Scientist: The target is a DUF3850 domain-containing protein from Paenibacillus: MNNQVKHELKILPEYFQAVWNGTKTFEVRKNDRNYAVGDTLVLKEWKPEDGYTGSGLVRRVSYMLDDSEYVKEGFVILGLVDSVPNIKPGDKVWIIDSADSSFFGKEGIVESISNTDILRARLKGVVGDWPLTSLEVVE

The starting design is an 81-residue minibinder: MKILAQYGRFVAYEDDGFIYDSFPFEEDGERKVRILQRRPGSNNYIFRDRNLRRQSPSSYVVRTKGKKFELVNDKLSVSEV

Here is the predicted structure of the unmutated complex.
Amino acid sequence: MNNQVKHELKILPEYFQAVWNGTKTFEVRKNDRNYAVGDTLVLKEWKPEDGYTGSGLVRRVSYMLDDSEYVKEGFVILGLVDSVPNIKPGDKVWIIDSADSSFFGKEGIVESISNTDILRARLKGVVGDWPLTSLEVVE
Amino acid sequence: MKILAQYGRFVAYEDDGFIYDSFPFEEDGERKVRILQRRPGSNNYIFRDRNLRRQSPSSYVVRTKGKKFELVNDKLSVSEV
Repeated sequence: MNNQVKHELKILPEYFQAVWNGTKTFEVRKNDRNYAVGDTLVLKEWKPEDGYTGSGLVRRVSYMLDDSEYVKEGFVILGLVDSVPNIKPGDKVWIIDSADSSFFGKEGIVESISNTDILRARLKGVVGDWPLTSLEVVE
Repeated sequence: MKILAQYGRFVAYEDDGFIYDSFPFEEDGERKVRILQRRPGSNNYIFRDRNLRRQSPSSYVVRTKGKKFELVNDKLSVSEV
């Protein structure tokens, strides 16, 4: 299982906006990072003149196309889906994003979901309340 | 702006049809706030990171997109500017 693999990628503002609004559901990249279905992509908005803007998106690779008949050799087309599945009490999850890197990859069983207008999970045996965007269900 | 929830370091709020979840973090020795923006009913977020400026040994602030984020004694608050 490679759900802990996270690729940080630069993305120009036009394409960042298209991924955010849903019109662009794929990425074309050099196949130099050993991409796999299930990997996480962190698309960081980046401008040539200013560098990183501080904004980013998280997606999960749902499909890969690297057949050299249809894709330039050395490149891959990565299909993108939303990175956070439905999460319910009893699910086993991994922490995939945290301000404190010591939590990255930590597993927990979802104890409860906040019902106060934000989507957060409390995990058995793990300190903190975790935004659902920071979690991934372990199969 | 409507505050939806607050737990010490974390503040969730609703503004302009989006739901936001915000929390402080530290990267490369700099104190920052991460702001997650999502549409209601969506698991997709944009994250936005902004540097907090120190006002005192225990107090940090940033203003961004019409909001003021204050971190005082490790408690985060959000208000409109």

How does it sit on the target?

Colleague: Every structure and outcome here is a prediction, with no measured affinity behind it. The binder's fifth strand runs alongside the target, with F47 and D49 making backbone hydrogen bonds to target G56 and G54. Binder F47 also rests against target V42 and G56 through V58, while R48 hydrogen-bonds to target S55. Binder I46 lies against target F16 and W20. In the preceding binder loop, R39 contacts target W20, and N44 hydrogen-bonds to target R59 and D82.

Scientist: Each round makes substitutions in the best binder so far, the reference. What does L36D do?

Colleague: L36, on the fourth strand, has no consistent target contact. The variant ranks lower, so leucine stays. No reliable pose emerges, and contacts don't explain the loss, though a charge replacing a hydrophobic side chain might unsettle the binder's sheet.

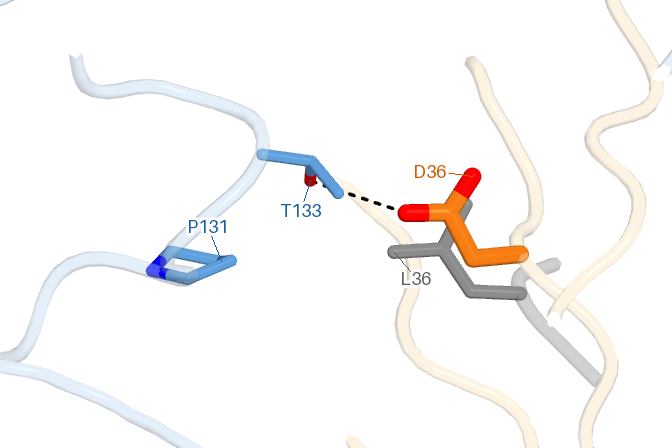
L36D near target P131 and T133, with the old side chain gray, the new one orange and target residues blue. These views use one predicted model apiece and draw its polar contacts as dashes; the discussion ignores those that don't recur across predictions.

Scientist: What about R34Q with N43D?

Colleague: R34, on the fourth strand, has no lasting contact, and loop residue N43 only grazes target T133. The pair comes out far behind in the prediction and is dropped. The binder can't be placed with confidence. Both substitutions make it more negative, which may matter, but neither can be blamed alone.

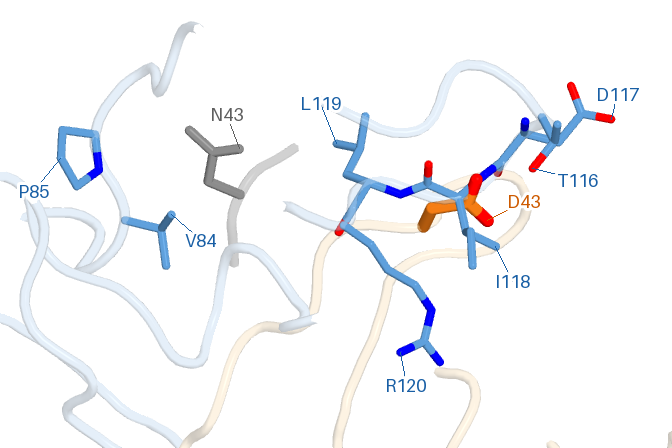
N43D, overlaid on the reference pose, near target V84, D117 and L119.

Scientist: And A12K, N43I and F47T together?

Colleague: A12, on the second strand, has no regular partner, N43 brushes target T133, and F47 covers the patch around target V42 and V58. This variant ranks far lower and is discarded. Its pose is uncertain. Threonine probably can't fill in for an aromatic ring on that hydrophobic patch, although the other substitutions may contribute.

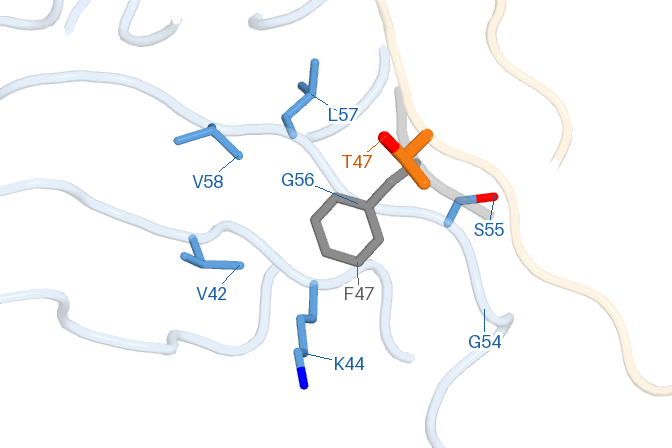
F47T beside target V42, G56, L57 and V58.

Scientist: How does Y7R fare?

Colleague: Y7, on the first strand, makes no stable target contact. The substitution is predicted to be beneficial and enters the reference. R7 hydrogen-bonds to the backbone of target S102 and F104 and lies against F104 and G105, while binder F10 gains contact with target I96. Arginine's long reach and hydrogen-bond donors plausibly suit exposed backbone carbonyls.

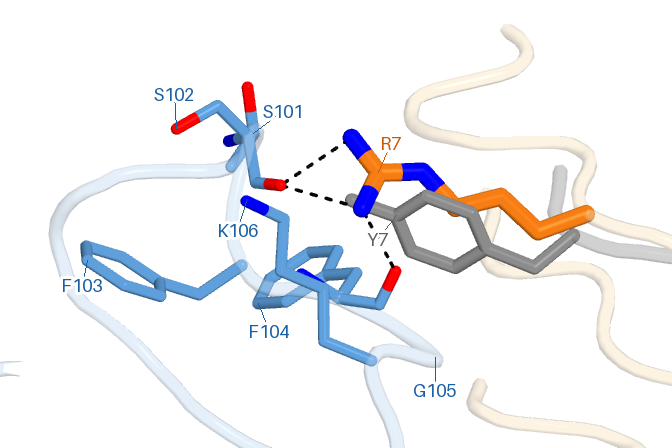
Y7R near target S102, F104 and G105, with the old binder overlaid on the new pose.

Scientist: What happens with F23Y and N44D?

Colleague: F23, on the third strand, contacts target W94 and E136. N44 touches target W20 and hydrogen-bonds to R59. The pair comes out ahead, and both are carried forward. The pose shifts, leaving Y23 just skimming target D97, A99 and S134. D44 touches target W20 and forms a salt bridge with R59, which may outweigh sitting against the like-charged D82. Binder R39 engages target W20 and I46 reaches target L57, while binder R7 loses its bonds to the target backbone. This round alone can't divide the credit.

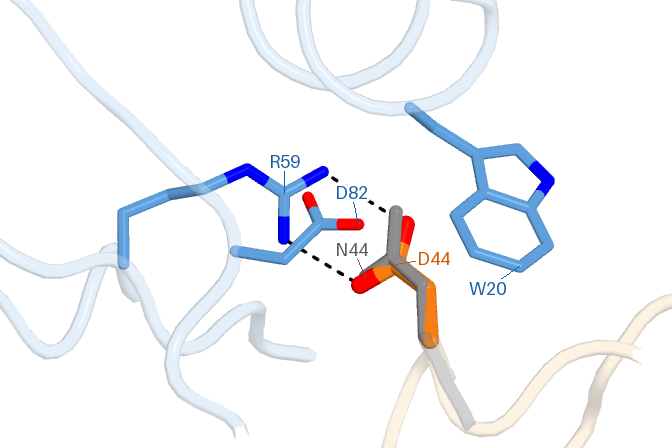
N44D near target W20, R59 and D82, with the old binder overlaid on the new pose.

Scientist: What about Y45V with R50M?

Colleague: Loop residue Y45 leans on target T133, and R50, on the fifth strand, hydrogen-bonds to the backbone of target T53. The variant ranks lower, so the reference stands. V45 still touches target T133 and binder D21 picks up target I118, but M50 has no steady partner. The lost hydrogen bond, the lost ring or both could be responsible.

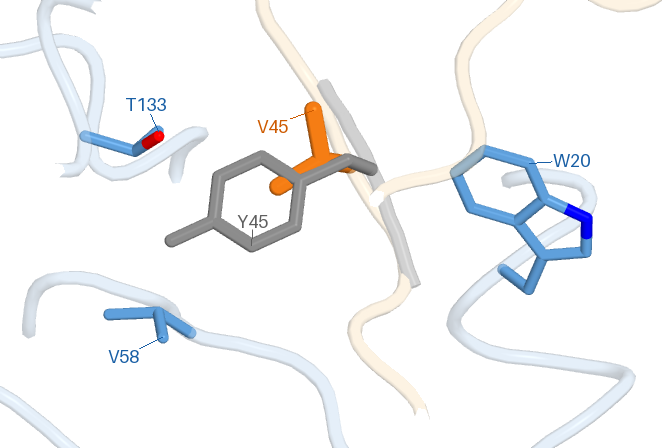
Y45V with target W20, V58 and T133.

Scientist: And R48K?

Colleague: R48 hydrogen-bonds to target S55 from the fifth strand. The substitution is predicted to be neutral and isn't adopted. Lysine only brushes target G54 and S55, suggesting that the arginine's bond adds little.

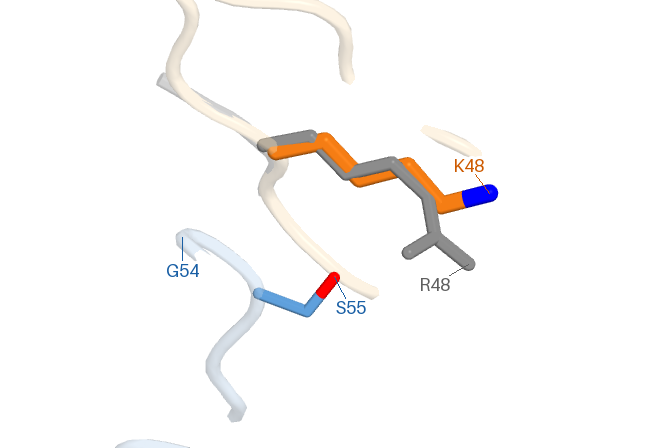
R48K beside target G54 and S55.

Scientist: What does D44N do?

Colleague: D44 pairs with target R59 and touches W20 and D82. Restoring asparagine comes out behind, so aspartate stays. N44 hydrogen-bonds to target R59 and D82, but the pose moves and binder R39 loses target W20. Because binder Y23 is unchanged, this isolates a benefit from D44, probably its charge pairing.

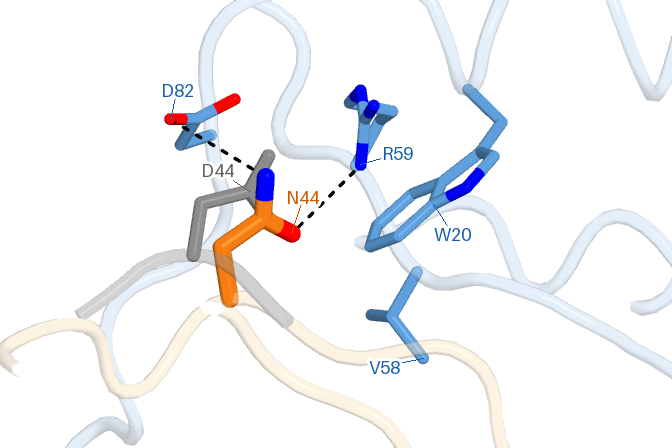
D44N among target W20, R59 and D82.

Scientist: And D44V?

Colleague: It replaces the same aspartate, paired with target R59. The prediction is deleterious, and D44 remains. Valine touches only target D82. In the shifted pose, binder R7 regains its bonds to the target backbone, but R39 again loses target W20. A nonpolar contact apparently can't replace the salt bridge.

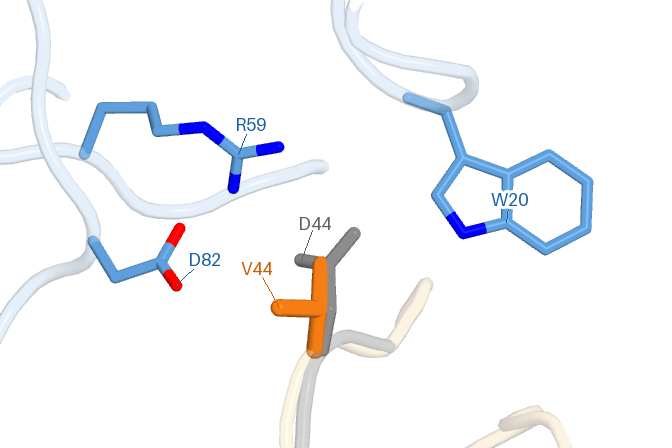
D44V near target W20, R59 and D82, with the old binder overlaid on the new pose.

Scientist: How about N43K?

Colleague: In the current reference, N43 rests on target L119. Lysine ranks higher and is kept. It contacts both V84 and L119 on the target, so its long hydrocarbon stem likely suits these hydrophobic residues. Binder F10, A12 and R38 also gain contacts with target R120, I118 and L119, respectively.

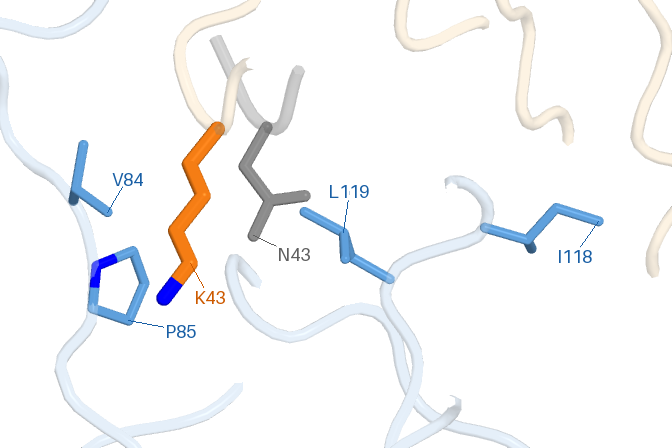
N43K beside target V84 and L119.

Scientist: What comes of E27R, R31K and K65E?

Colleague: They sit on the third strand, the fourth strand and a loop, and none of the old residues consistently touches the target. The trio comes out ahead and joins the reference. R27 forms a salt bridge with target D97, taking over from binder R34, while K31 and E65 have no steady contacts. Binder R9, F18 and R50 gain contacts with target A99, W20 and S55, respectively. Turning a negative charge positive near an aspartate is a plausible cause, but it isn't isolated.

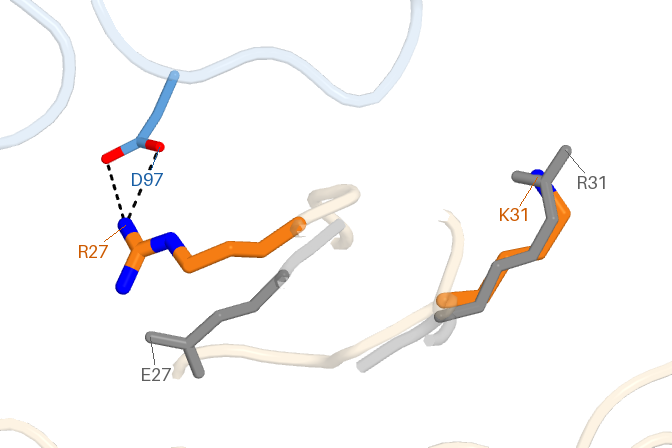
E27R and R31K with target D97.

Scientist: And Y23F with Y45F?

Colleague: Y23 now lies on target P131 and hydrogen-bonds to T133, while Y45 contacts target V58 and T133. The variant ranks about level, and both tyrosines stay. The phenylalanines preserve the packing without that hydrogen bond, so the rings seem to matter more than the hydroxyls. A new salt bridge from binder R38 to target D117 could also offset a loss.

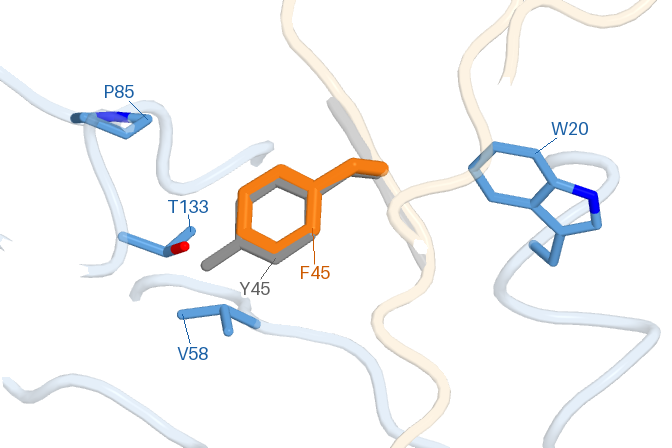
Y45F near target V58 and T133.

Scientist: What about D44E?

Colleague: D44 bridges to target R59, close against D82. Glutamate is predicted to be deleterious and is set aside. It keeps the bridge and lies against target W20, R59 and D82, so the contacts offer no clear explanation. Perhaps the longer side chain positions its charge less well between an attracting neighbor and a repelling one.

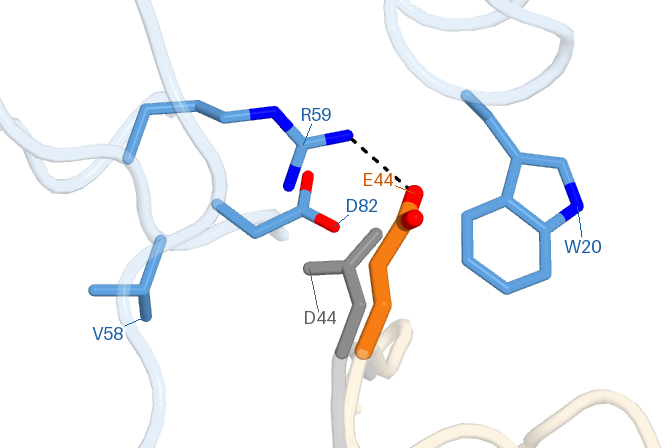
D44E among target W20, R59 and D82.

Scientist: How do F10S and R34H fare?

Colleague: F10, on the second strand, lies against target R120, and R34 grazes target D97 and T133. The pair ranks far lower and isn't kept. S10 hydrogen-bonds to target R120 and H34 to target D97, but binder R9 and P24 lose target A99, and Y23 loses its bond to target T133. The new polar contacts may not repay the lost packing, though the two substitutions can't be separated.

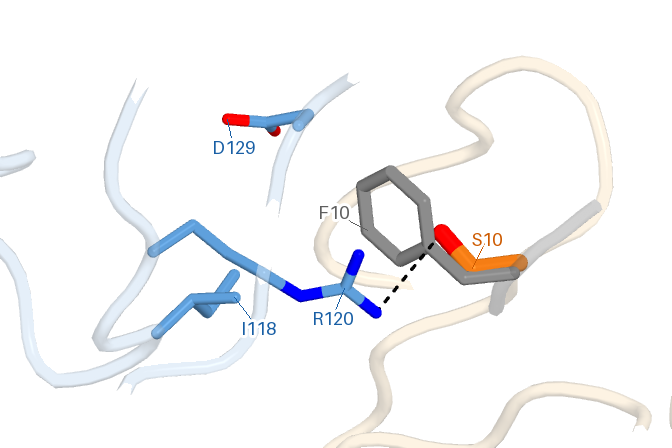
F10S near target I118, R120 and D129.

Scientist: And D44T?

Colleague: Again the starting point is aspartate's salt bridge to target R59. Threonine comes out far behind, leaving the reference unchanged. It touches only target D82, and binder R9 loses target A99. The missing charge probably hurts, but the contacts don't explain why the drop is so large.

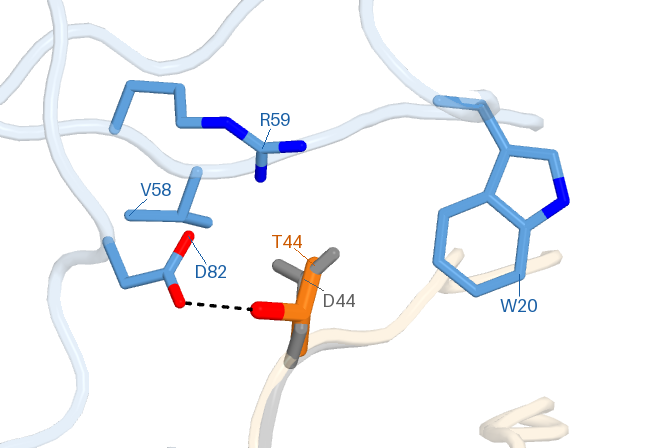
D44T with target W20, R59 and D82.

Scientist: What does E26M do?

Colleague: E26, on the third strand, shares a backbone hydrogen bond with target S98. The substitution is predicted to be neutral, so glutamate stays. Methionine keeps that bond and adds contacts with target A99 and F104. This position seems to work mainly through its backbone.

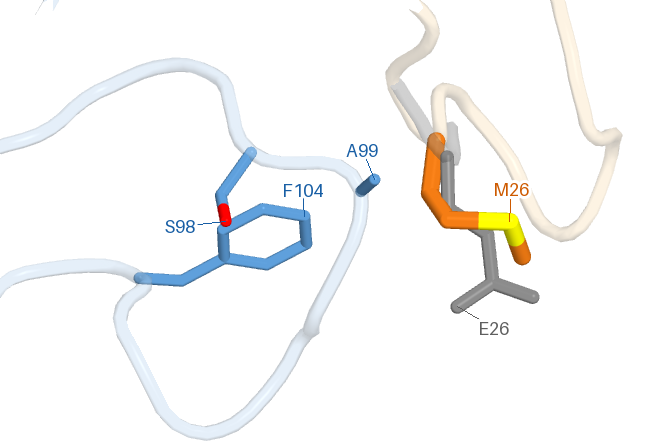
E26M beside target S98, A99 and F104.

Scientist: And Y45D?

Colleague: Y45 rests against target V58 and T133. Aspartate ranks far lower and is rejected. No dependable pose is found, but a short, charged side chain is probably a poor substitute for a ring on this partly nonpolar surface.

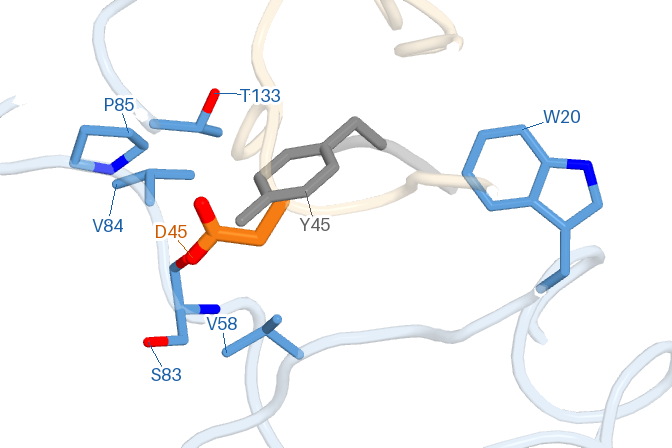
Y45D, overlaid on the reference pose, near target W20, V58 and T133.

Scientist: Which design ranks highest overall?

Colleague: The one carrying Y7R, F23Y, E27R, R31K, N43K, N44D and K65E: MKILAQRGRFVAYEDDGFIYDSYPFERDGEKKVRILQRRPGSKDYIFRDRNLRRQSPSSYVVRTEGKKFELVNDKLSVSEV

It comes out far ahead of the start, with a confidently predicted interface. Its R7 now forms a salt bridge with target D129, near the like-charged R122, so a residue's partners can change as a design develops.

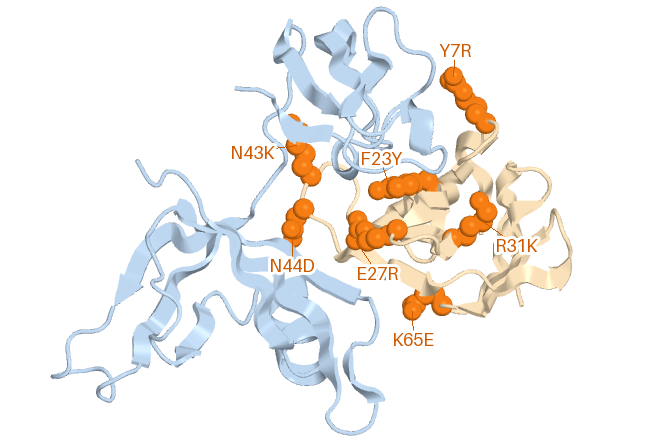
The whole final complex, with the target pale blue, the binder pale orange and side chains that differ from the start as orange spheres.

Scientist: So what does this target want from a binder?

Colleague: The predictions favor a strand paired with the backbone of target G54 and G56, with hydrophobic I46 against target F16, W20 and L57, and F47 against target V42 and V58. In the binder loop before it, they favor lysine at 43 across target V84 and L119, aspartate specifically at 44 facing target R59, and an aromatic ring at 45. Farther out, they favor arginine at binder position 7 and, on evidence from combined substitutions, arginine at 27 near target D97 and rings at 10 and 23. Binder positions 26 and 48 tolerate the replacements tried.

The predictions disfavor aspartate at binder positions 36 and 45, and either neutralizing or lengthening D44. Variants that trade F10 or F47 for a small polar residue also rank far lower, though other substitutions accompany both.